# Reading a nanobody interface on ribosomal protein uL18

The target is uL18, a protein of the large bacterial ribosomal subunit, and the binder is a nanobody. All structures and outcomes here come from computation, with nothing measured in a laboratory.

Target sequence: MKLNKNKNIIKLLNKKNLPILKVFRSLTNIYSQVIDDKGKVLVSSNSLKLKNVSKNDQAVYVGNDIAEKCLNKKIKQVVFDRGSFRYIGRIKTLADSARSKGLKI

Starting nanobody: QVQLQESGGGLVQPGGSLRLSCAASGSISSIILMGWYRQVPGKERELVATIFRDGTTYFADSARGRFTISRGNAKNTVYLQMNNLKPEDTAVYYCWSLSRSYGLRGTWGQGTQVTVSS

Predicted complex (target, then binder):
Amino acid sequence: MKLNKNKNIIKLLNKKNLPILKVFRSLTNIYSQVIDDKGKVLVSSNSLKLKNVSKNDQAVYVGNDIAEKCLNKKIKQVVFDRGSFRYIGRIKTLADSARSKGLKI
Amino acid sequence: QVQLQESGGGLVQPGGSLRLSCAASGSISSIILMGWYRQVPGKERELVATIFRDGTTYFADSARGRFTISRGNAKNTVYLQMNNLKPEDTAVYYCWSLSRSYGLRGTWGQGTQVTVSS
Repeated sequence: MKLNKNKNIIKLLNKKNLPILKVFRSLTNIYSQVIDDKGKVLVSSNSLKLKNVSKNDQAVYVGNDIAEKCLNKKIKQVVFDRGSFRYIGRIKTLADSARSKGLKI
Repeated sequence: QVQLQESGGGLVQPGGSLRLSCAASGSISSIILMGWYRQVPGKERELVATIFRDGTTYFADSARGRFTISRGNAKNTVYLQMNNLKPEDTAVYYCWSLSRSYGLRGTWGQGTQVTVSS
């Protein structure tokens, strides 16, 4: 149980070397990056400049924004990497918002 | 500055429908998105639906399939069509917007009551 099974599963499933959408959240903000197979950040988005915005709206905004940036760079599909966060709450909201914008996850 | 005014709330029986309206005024050209939240007393406000300037929409799981969100011809009014209403949809519904005025700032309306009861 000492191995990080999420990382191993993500590498196994990402046989097409698709960019990886990484998501992080803190108590007050949410962050996202899309990273290529060499570790280069292709696009990013976060909630830091949002004022008077609930945590769920931050996730909706950041999901839409990262998807738009991806599509503008012709990145149509990514592999989602939630790290150790559960796929619920703000993490799920961000992913659902990105899908609604048209990014395949 | 953006100001939001909700309307269209009321009392409806289960299975019924209501259409909520949100009229925006002020610096409306700076609005990036508008949407709806709801709040049951004692609970946090819950996101219901969002519509972006480009027409992209987002729905919370509780609203997906039963609710639709649209923008009026004047583009400063947003509608929430709520169908097949259930008692658990009873809440105060708030319009909300995100605007570039004064840096990406959110603004709330005053709310409109929706009550679903036999």

The site on uL18 combines a loop, Lys49 to Ser54, with helical surfaces spanning Asn56 to Asn64 and Thr93 to Lys101. Numbering runs sequentially along each chain, without an antibody numbering scheme. Every substitution is in the nanobody, and each design is compared with the parent sequence, the best one so far.

## 1. Positions 52 and 104

Problem: What would you expect Phe52 to Val and Leu104 to Phe to do to binding?

Solution: Probably weaken it. In the parent sequence, Phe52 in CDR2 rests on the target's Val60 and Asn64, while Leu104 in CDR3 meets its Lys49 and Leu50 and forms a backbone hydrogen bond with its Lys51. The variant has no reliable placement, so its contacts are unknown. Valine may be too short to stand in for the ring.

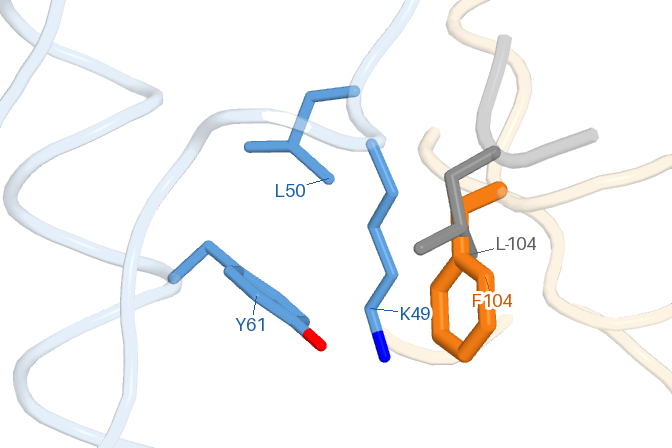
Leu104 to Phe near the target's Lys49, Leu50 and Tyr61, with the old side chain gray, the new one orange and target residues blue. Only one of the repeated predictions is pictured each time, with dashes for its possible hydrogen bonds; the description keeps to bonds found in a majority of the models.

## 2. Positions 52 and 54

Problem: Would the nanobody bind better or worse after Phe52 to Thr and Asp54 to Trp?

Solution: Worse, by the prediction. Asp54 in CDR2 forms a salt bridge with the target's Lys101, which neutral tryptophan cannot do, and threonine offers less nonpolar surface than Phe52. Either loss could matter, but the modelled complex is too uncertain to say.

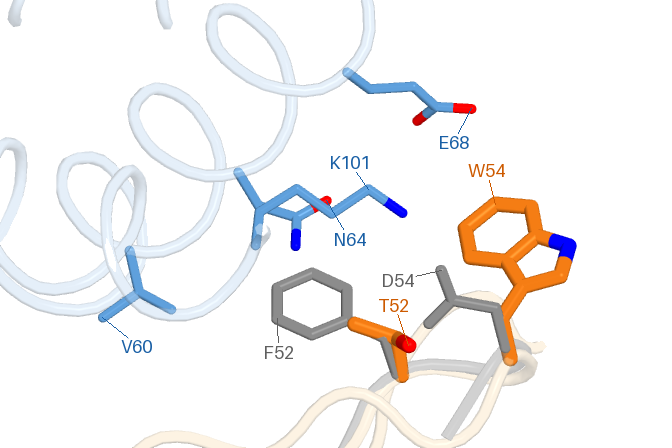
Phe52 to Thr and Asp54 to Trp, overlaid on the parent pose near the target's Val60, Asn64 and Lys101.

## 3. Positions 104 and 106

Problem: Would a variant with Leu104 to Phe and Gly106 to Tyr bind better or worse than the parent sequence?

Solution: It is predicted to bind better, and becomes the parent sequence. Gly106 in CDR3 offers only backbone hydrogen bonds, to the target's Lys51 and Asn52. Tyrosine trades these for contact with the target's Val53 and Asp57, plus hydrogen bonds to that aspartate and the Ser54 backbone. Phe104 stays against the target's Lys49 and Leu50 but loses the backbone bond.

Elsewhere, the nanobody's Arg64 gains a salt bridge to the target's Asp96, while its Trp96 and Leu98 shed some contacts. A ring with a polar tip plausibly suits this mixed surface, though the two substitutions share the credit.

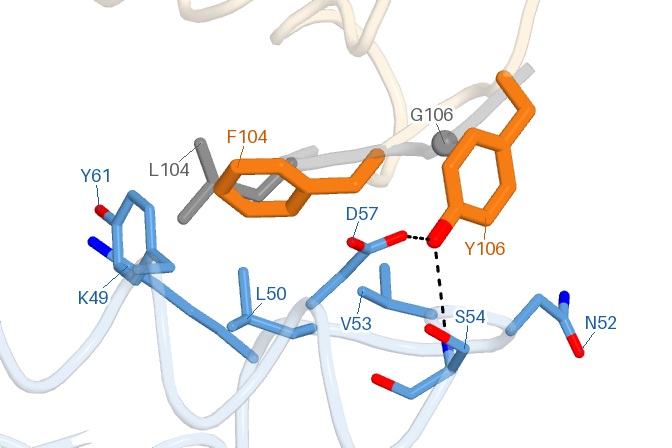
Leu104 to Phe and Gly106 to Tyr with the target's Lys49, Leu50, Val53, Ser54 and Asp57.

## 4. Positions 58 and 106

Problem: What's the verdict on Tyr58 to Met and Tyr106 to His?

Solution: Unfavorable, with much weaker binding predicted. Tyr58 in CDR2 lies across the target's Val60, Thr93, Asp96 and Ser97. Methionine lacks its flat face, and histidine may not reach Tyr106's partners. No dependable arrangement emerges to check either idea.

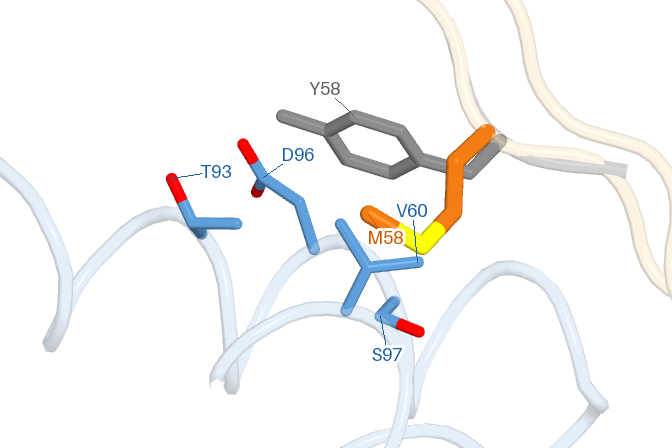
Tyr58 to Met, overlaid on the parent pose beside the target's Val60, Thr93, Asp96 and Ser97.

## 5. Positions 58 and 106

Problem: What is the expected outcome of Tyr58 to Ser and Tyr106 to Phe?

Solution: Probably greatly diminished binding. Serine keeps a hydroxyl without the ring, while phenylalanine keeps the ring without the hydroxyl that can bond to the target's Asp57. The docking is uncertain, and the two losses cannot be separated.

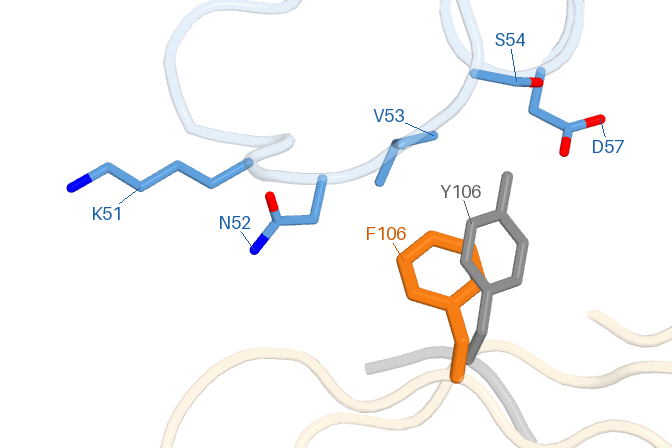
Tyr106 to Phe, overlaid on the parent pose near the target's Val53, Ser54 and Asp57.

## 6. Positions 56 and 104

Problem: How would you expect Thr56 to Leu and Phe104 to Ile to affect binding?

Solution: They probably weaken it greatly, and the model cannot settle on a complex. Thr56 in CDR2 sits against the target's Lys101, where leucine may be too bulky or nonpolar. Branched isoleucine may also fit the target's Lys49 and Leu50 less well than a ring.

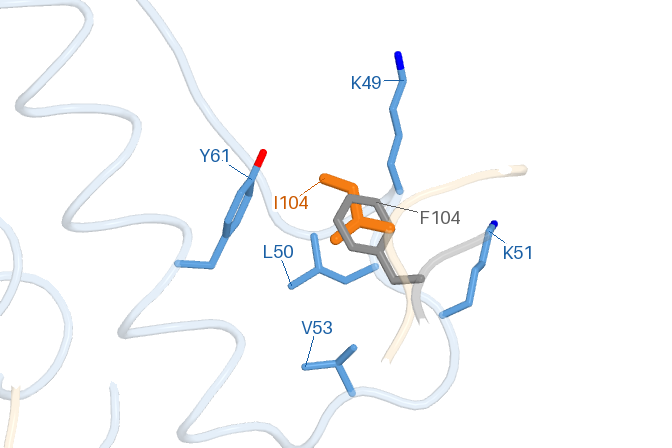
Phe104 to Ile near the target's Lys49, Leu50 and Lys51.

## 7. Positions 58 and 106

Problem: Is binding better or worse after Tyr58 to Phe and Tyr106 to Phe?

Solution: Far worse, the model predicts, with no trustworthy pose. Both rings remain and only their hydroxyls go, so at least one hydroxyl seems important. Tyr106 is the likelier candidate, since it hydrogen-bonds to the target in the parent sequence and Tyr58 does not.

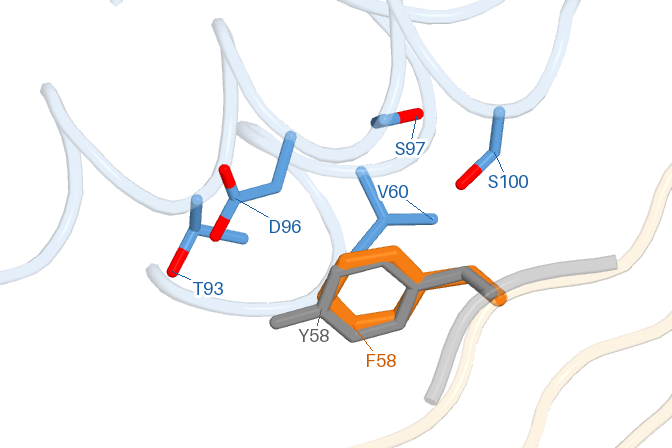
Tyr58 to Phe beside the target's Val60, Thr93, Asp96 and Ser97.

## 8. Positions 32 and 58

Problem: How would a variant with Ile32 to Met and Tyr58 to Leu compare with the parent sequence?

Solution: It is predicted to bind much worse, and its placement is unresolved. Ile32 in CDR1 touches the target's Tyr61, and methionine is a more flexible substitute. Tyr106 is intact here, hinting that Tyr58's broad helix contact matters too, although the change at 32 could be responsible.

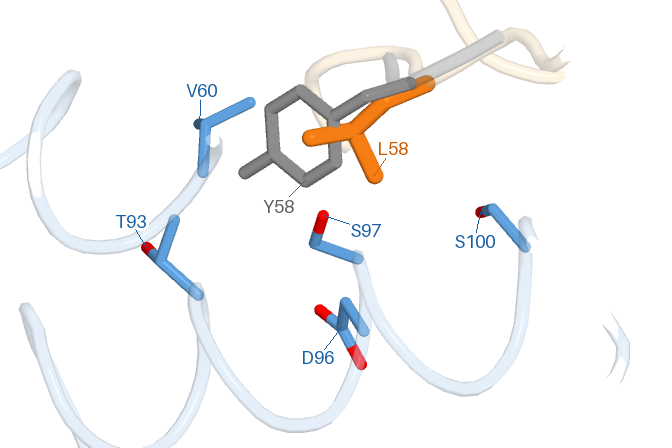
Tyr58 to Leu near the target's Val60, Thr93, Asp96 and Ser97.

## 9. Positions 56 and 104

Problem: What's the verdict on Thr56 to Ser and Phe104 to Tyr?

Solution: Favorable, with much stronger binding predicted, and both enter the parent sequence. Ser56 still touches the target's Lys101 and adds a hydrogen bond to its Asn64. Tyr104 keeps contact with the target's Lys49 and Leu50 and recovers the backbone bond to its Lys51, which the nanobody's Arg105 now touches too.

The nanobody's Arg64 loses its salt bridge. A better seating of CDR3 may outweigh that, but neither substitution is tested alone.

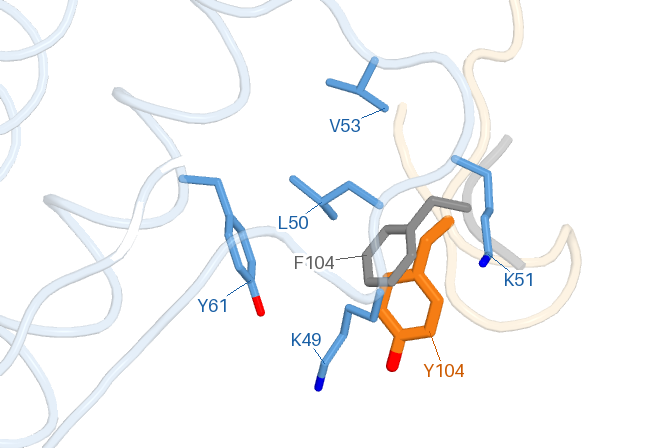
Phe104 to Tyr with the target's Lys49, Leu50 and Lys51.

## 10. Positions 98 and 106

Problem: What outcome is expected from Leu98 to Arg and Tyr106 to Phe?

Solution: Probably a steep loss of binding, with no credible complex to inspect. Leu98 in CDR3 now meets the target's Val53. Arginine brings positive charge toward a lysine-rich loop, and phenylalanine removes the hydroxyl near the target's Ser54 and Asp57. Both could hurt.

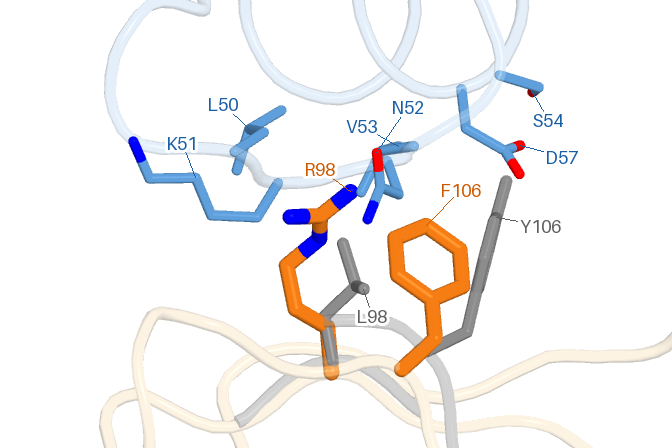
Leu98 to Arg and Tyr106 to Phe, overlaid on the parent pose near the target's Leu50, Val53, Ser54 and Asp57.

## 11. Positions 104 and 106

Problem: What would you expect from Tyr104 to Leu and Tyr106 to Gly?

Solution: Probably much weaker binding, and the pose is doubtful. Restoring the starting CDR3 removes both rings from the target's loop. The only remaining difference from the start is Ser56, which suggests that serine alone does not explain the gain in design 9.

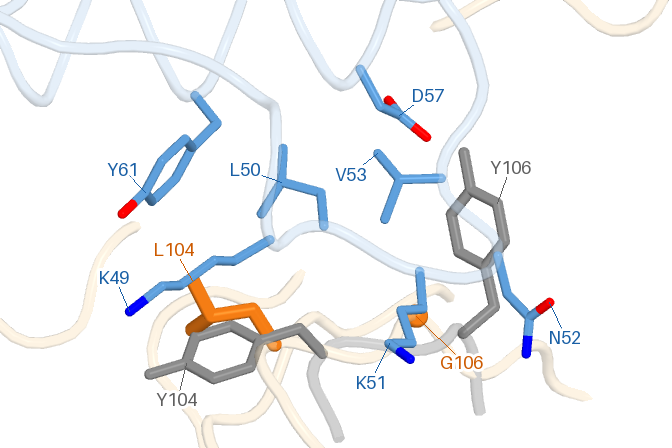
Tyr104 to Leu and Tyr106 to Gly near the target's Lys49, Leu50, Val53 and Asp57.

## 12. Positions 52 and 54

Problem: Would the nanobody bind better or worse after Phe52 to Trp and Asp54 to Lys?

Solution: Much worse, according to a prediction that leaves its position unclear. Lysine replaces the salt bridge to the target's Lys101 with a potential repulsion. Tryptophan may also crowd the space Phe52 fills by the target's Val60, Tyr61 and Asn64.

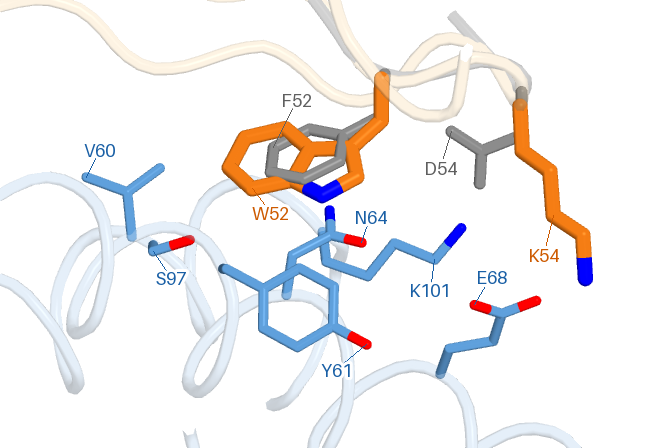
Phe52 to Trp and Asp54 to Lys, overlaid on the parent pose near the target's Val60, Tyr61, Asn64 and Lys101.

## 13. Positions 52 and 56

Problem: Would Phe52 to Leu with Ser56 to Thr bind better or worse than the parent sequence?

Solution: Far worse in the prediction, without a convincing pose. Threonine could disturb Ser56's bond to the target's Asn64, but earlier parent sequences accommodate it. Suspicion therefore falls on leucine, which is hydrophobic yet lacks Phe52's flat shape.

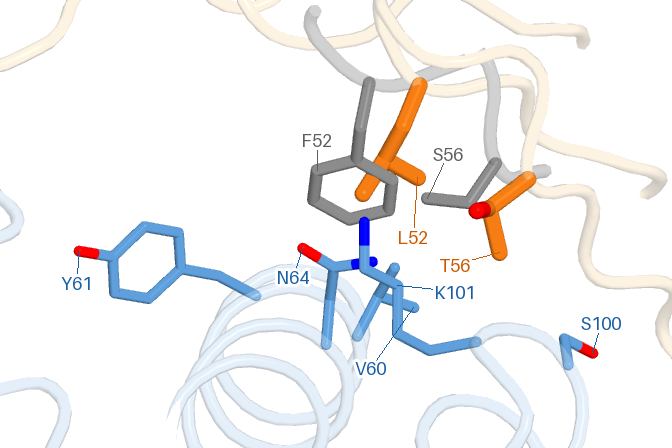
Phe52 to Leu and Ser56 to Thr near the target's Val60, Asn64 and Lys101.

## 14. Positions 33 and 56

Problem: What's the verdict on Leu33 to Met and Ser56 to Thr?

Solution: Favorable, with stronger binding predicted, and both are carried forward. Leu33 in CDR1 only grazes the target's Tyr61, whereas the longer methionine settles against its Val60 and Tyr61. Thr56 gives up the bond to the target's Asn64 and lies against its Ser100 and Lys101.

The nanobody's Phe52 loses the target's Tyr61, and its Asp61 loses a salt bridge to the target's Lys92. Fuller hydrophobic coverage may compensate, though methionine's contribution is not isolated.

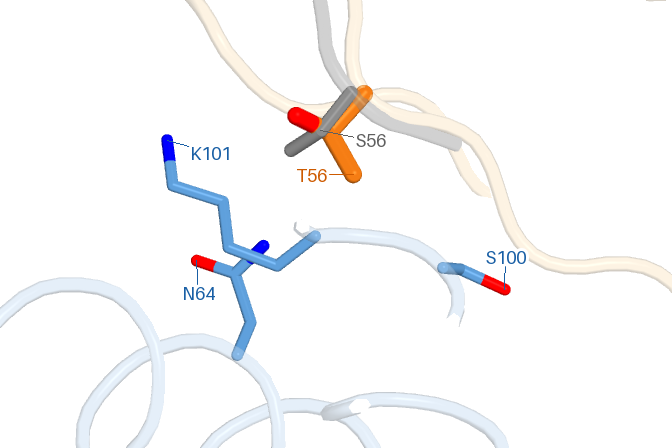
Ser56 to Thr with the target's Asn64, Ser100 and Lys101.

## 15. Positions 50 and 106

Problem: What is the expected outcome of Thr50 to Leu and Tyr106 to Trp?

Solution: Probably sharply diminished binding, with no reliable geometry. Thr50 in CDR2 touches the target's Val60, where leucine may lack room. Tryptophan can donate a hydrogen bond, but from a different place than Tyr106's hydroxyl.

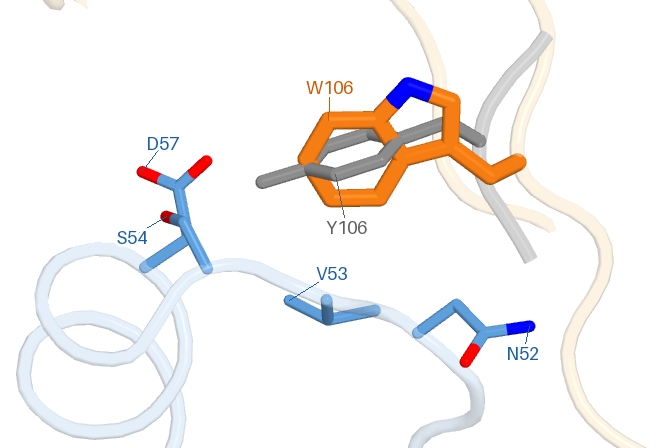
Tyr106 to Trp, overlaid on the parent pose near the target's Val53, Ser54 and Asp57.

## 16. Positions 98 and 106

Problem: What would you expect Leu98 to Met and Tyr106 to Phe to do?

Solution: Probably weaken binding greatly, and the pose is again uncertain. Methionine preserves Leu98's nonpolar character beside the target's Val53. With so mild a partner substitution, the missing hydroxyl at 106 looks the likelier cause.

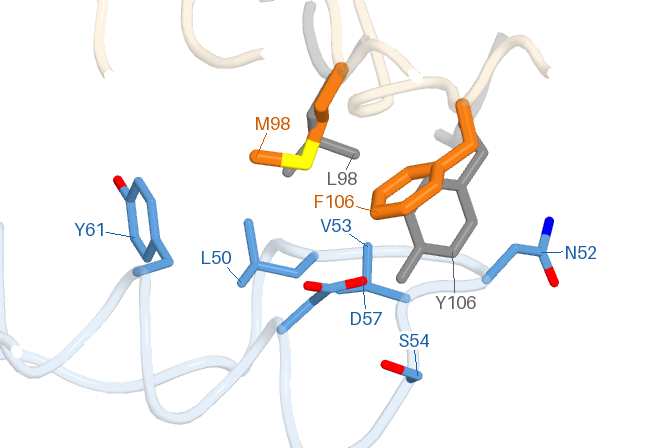
Leu98 to Met and Tyr106 to Phe near the target's Leu50, Val53, Ser54 and Asp57.

## 17. Positions 50 and 106

Problem: Is binding better or worse after Thr50 to Ser and Tyr106 to His?

Solution: Far worse, as predicted. Ser50 only brushes the target's Val60. His106 touches the target's Asn52 and Val53 and bonds to the Asn52 backbone, but loses Ser54 and Asp57, as though too short to reach them. The nanobody's Leu98 also leaves the target's Val53, and its Asp61 regains the salt bridge while nearing the target's like-charged Asp96.

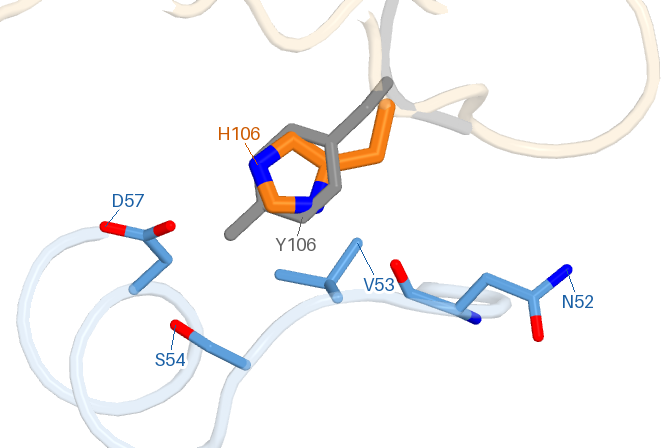
Tyr106 to His with the target's Asn52, Val53, Ser54 and Asp57.

## The best design

Design 14 is the overall best, with a confidently modelled interface and much stronger predicted binding than the start. Its net substitutions are Leu33 to Met, Leu104 to Tyr and Gly106 to Tyr.

Final nanobody: QVQLQESGGGLVQPGGSLRLSCAASGSISSIIMMGWYRQVPGKERELVATIFRDGTTYFADSARGRFTISRGNAKNTVYLQMNNLKPEDTAVYYCWSLSRSYGYRYTWGQGTQVTVSS

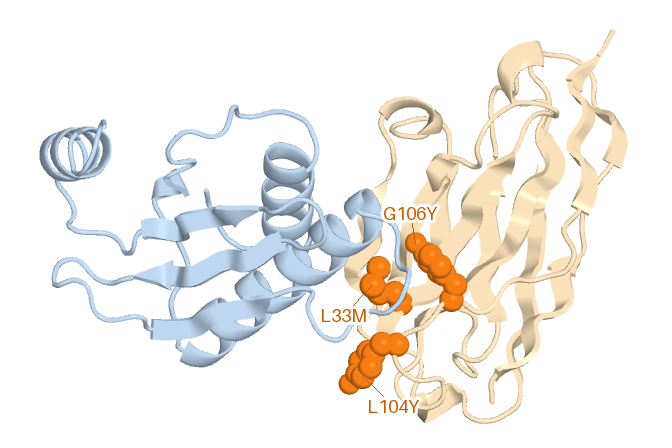
The final complex, with the target pale blue, the nanobody pale orange and side chains that differ from the start as orange spheres.

## What this target wants

Along the target's loop, the predictions favor tyrosines at nanobody positions 104 and 106. The first covers the target's Lys49 and Leu50 while pairing backbones with its Lys51. The second joins the nanobody's framework Tyr37 in hydrogen-bonding to the target's Ser54 and Asp57.

Around the target's Val60 and Tyr61, they favor nonpolar coverage from Ile32, Met33 and Phe52, supported by a compact Thr50 and the broad ring of Tyr58. Near the target's Lys101, they favor an acidic residue at 54 and a small polar one at 56.

Avoid replacing the nanobody's Phe52, Asp54, Tyr58 or Tyr106, since every design that does so has weaker predicted binding. Substitutions always come in pairs, so these preferences are inferences, best supported at position 106.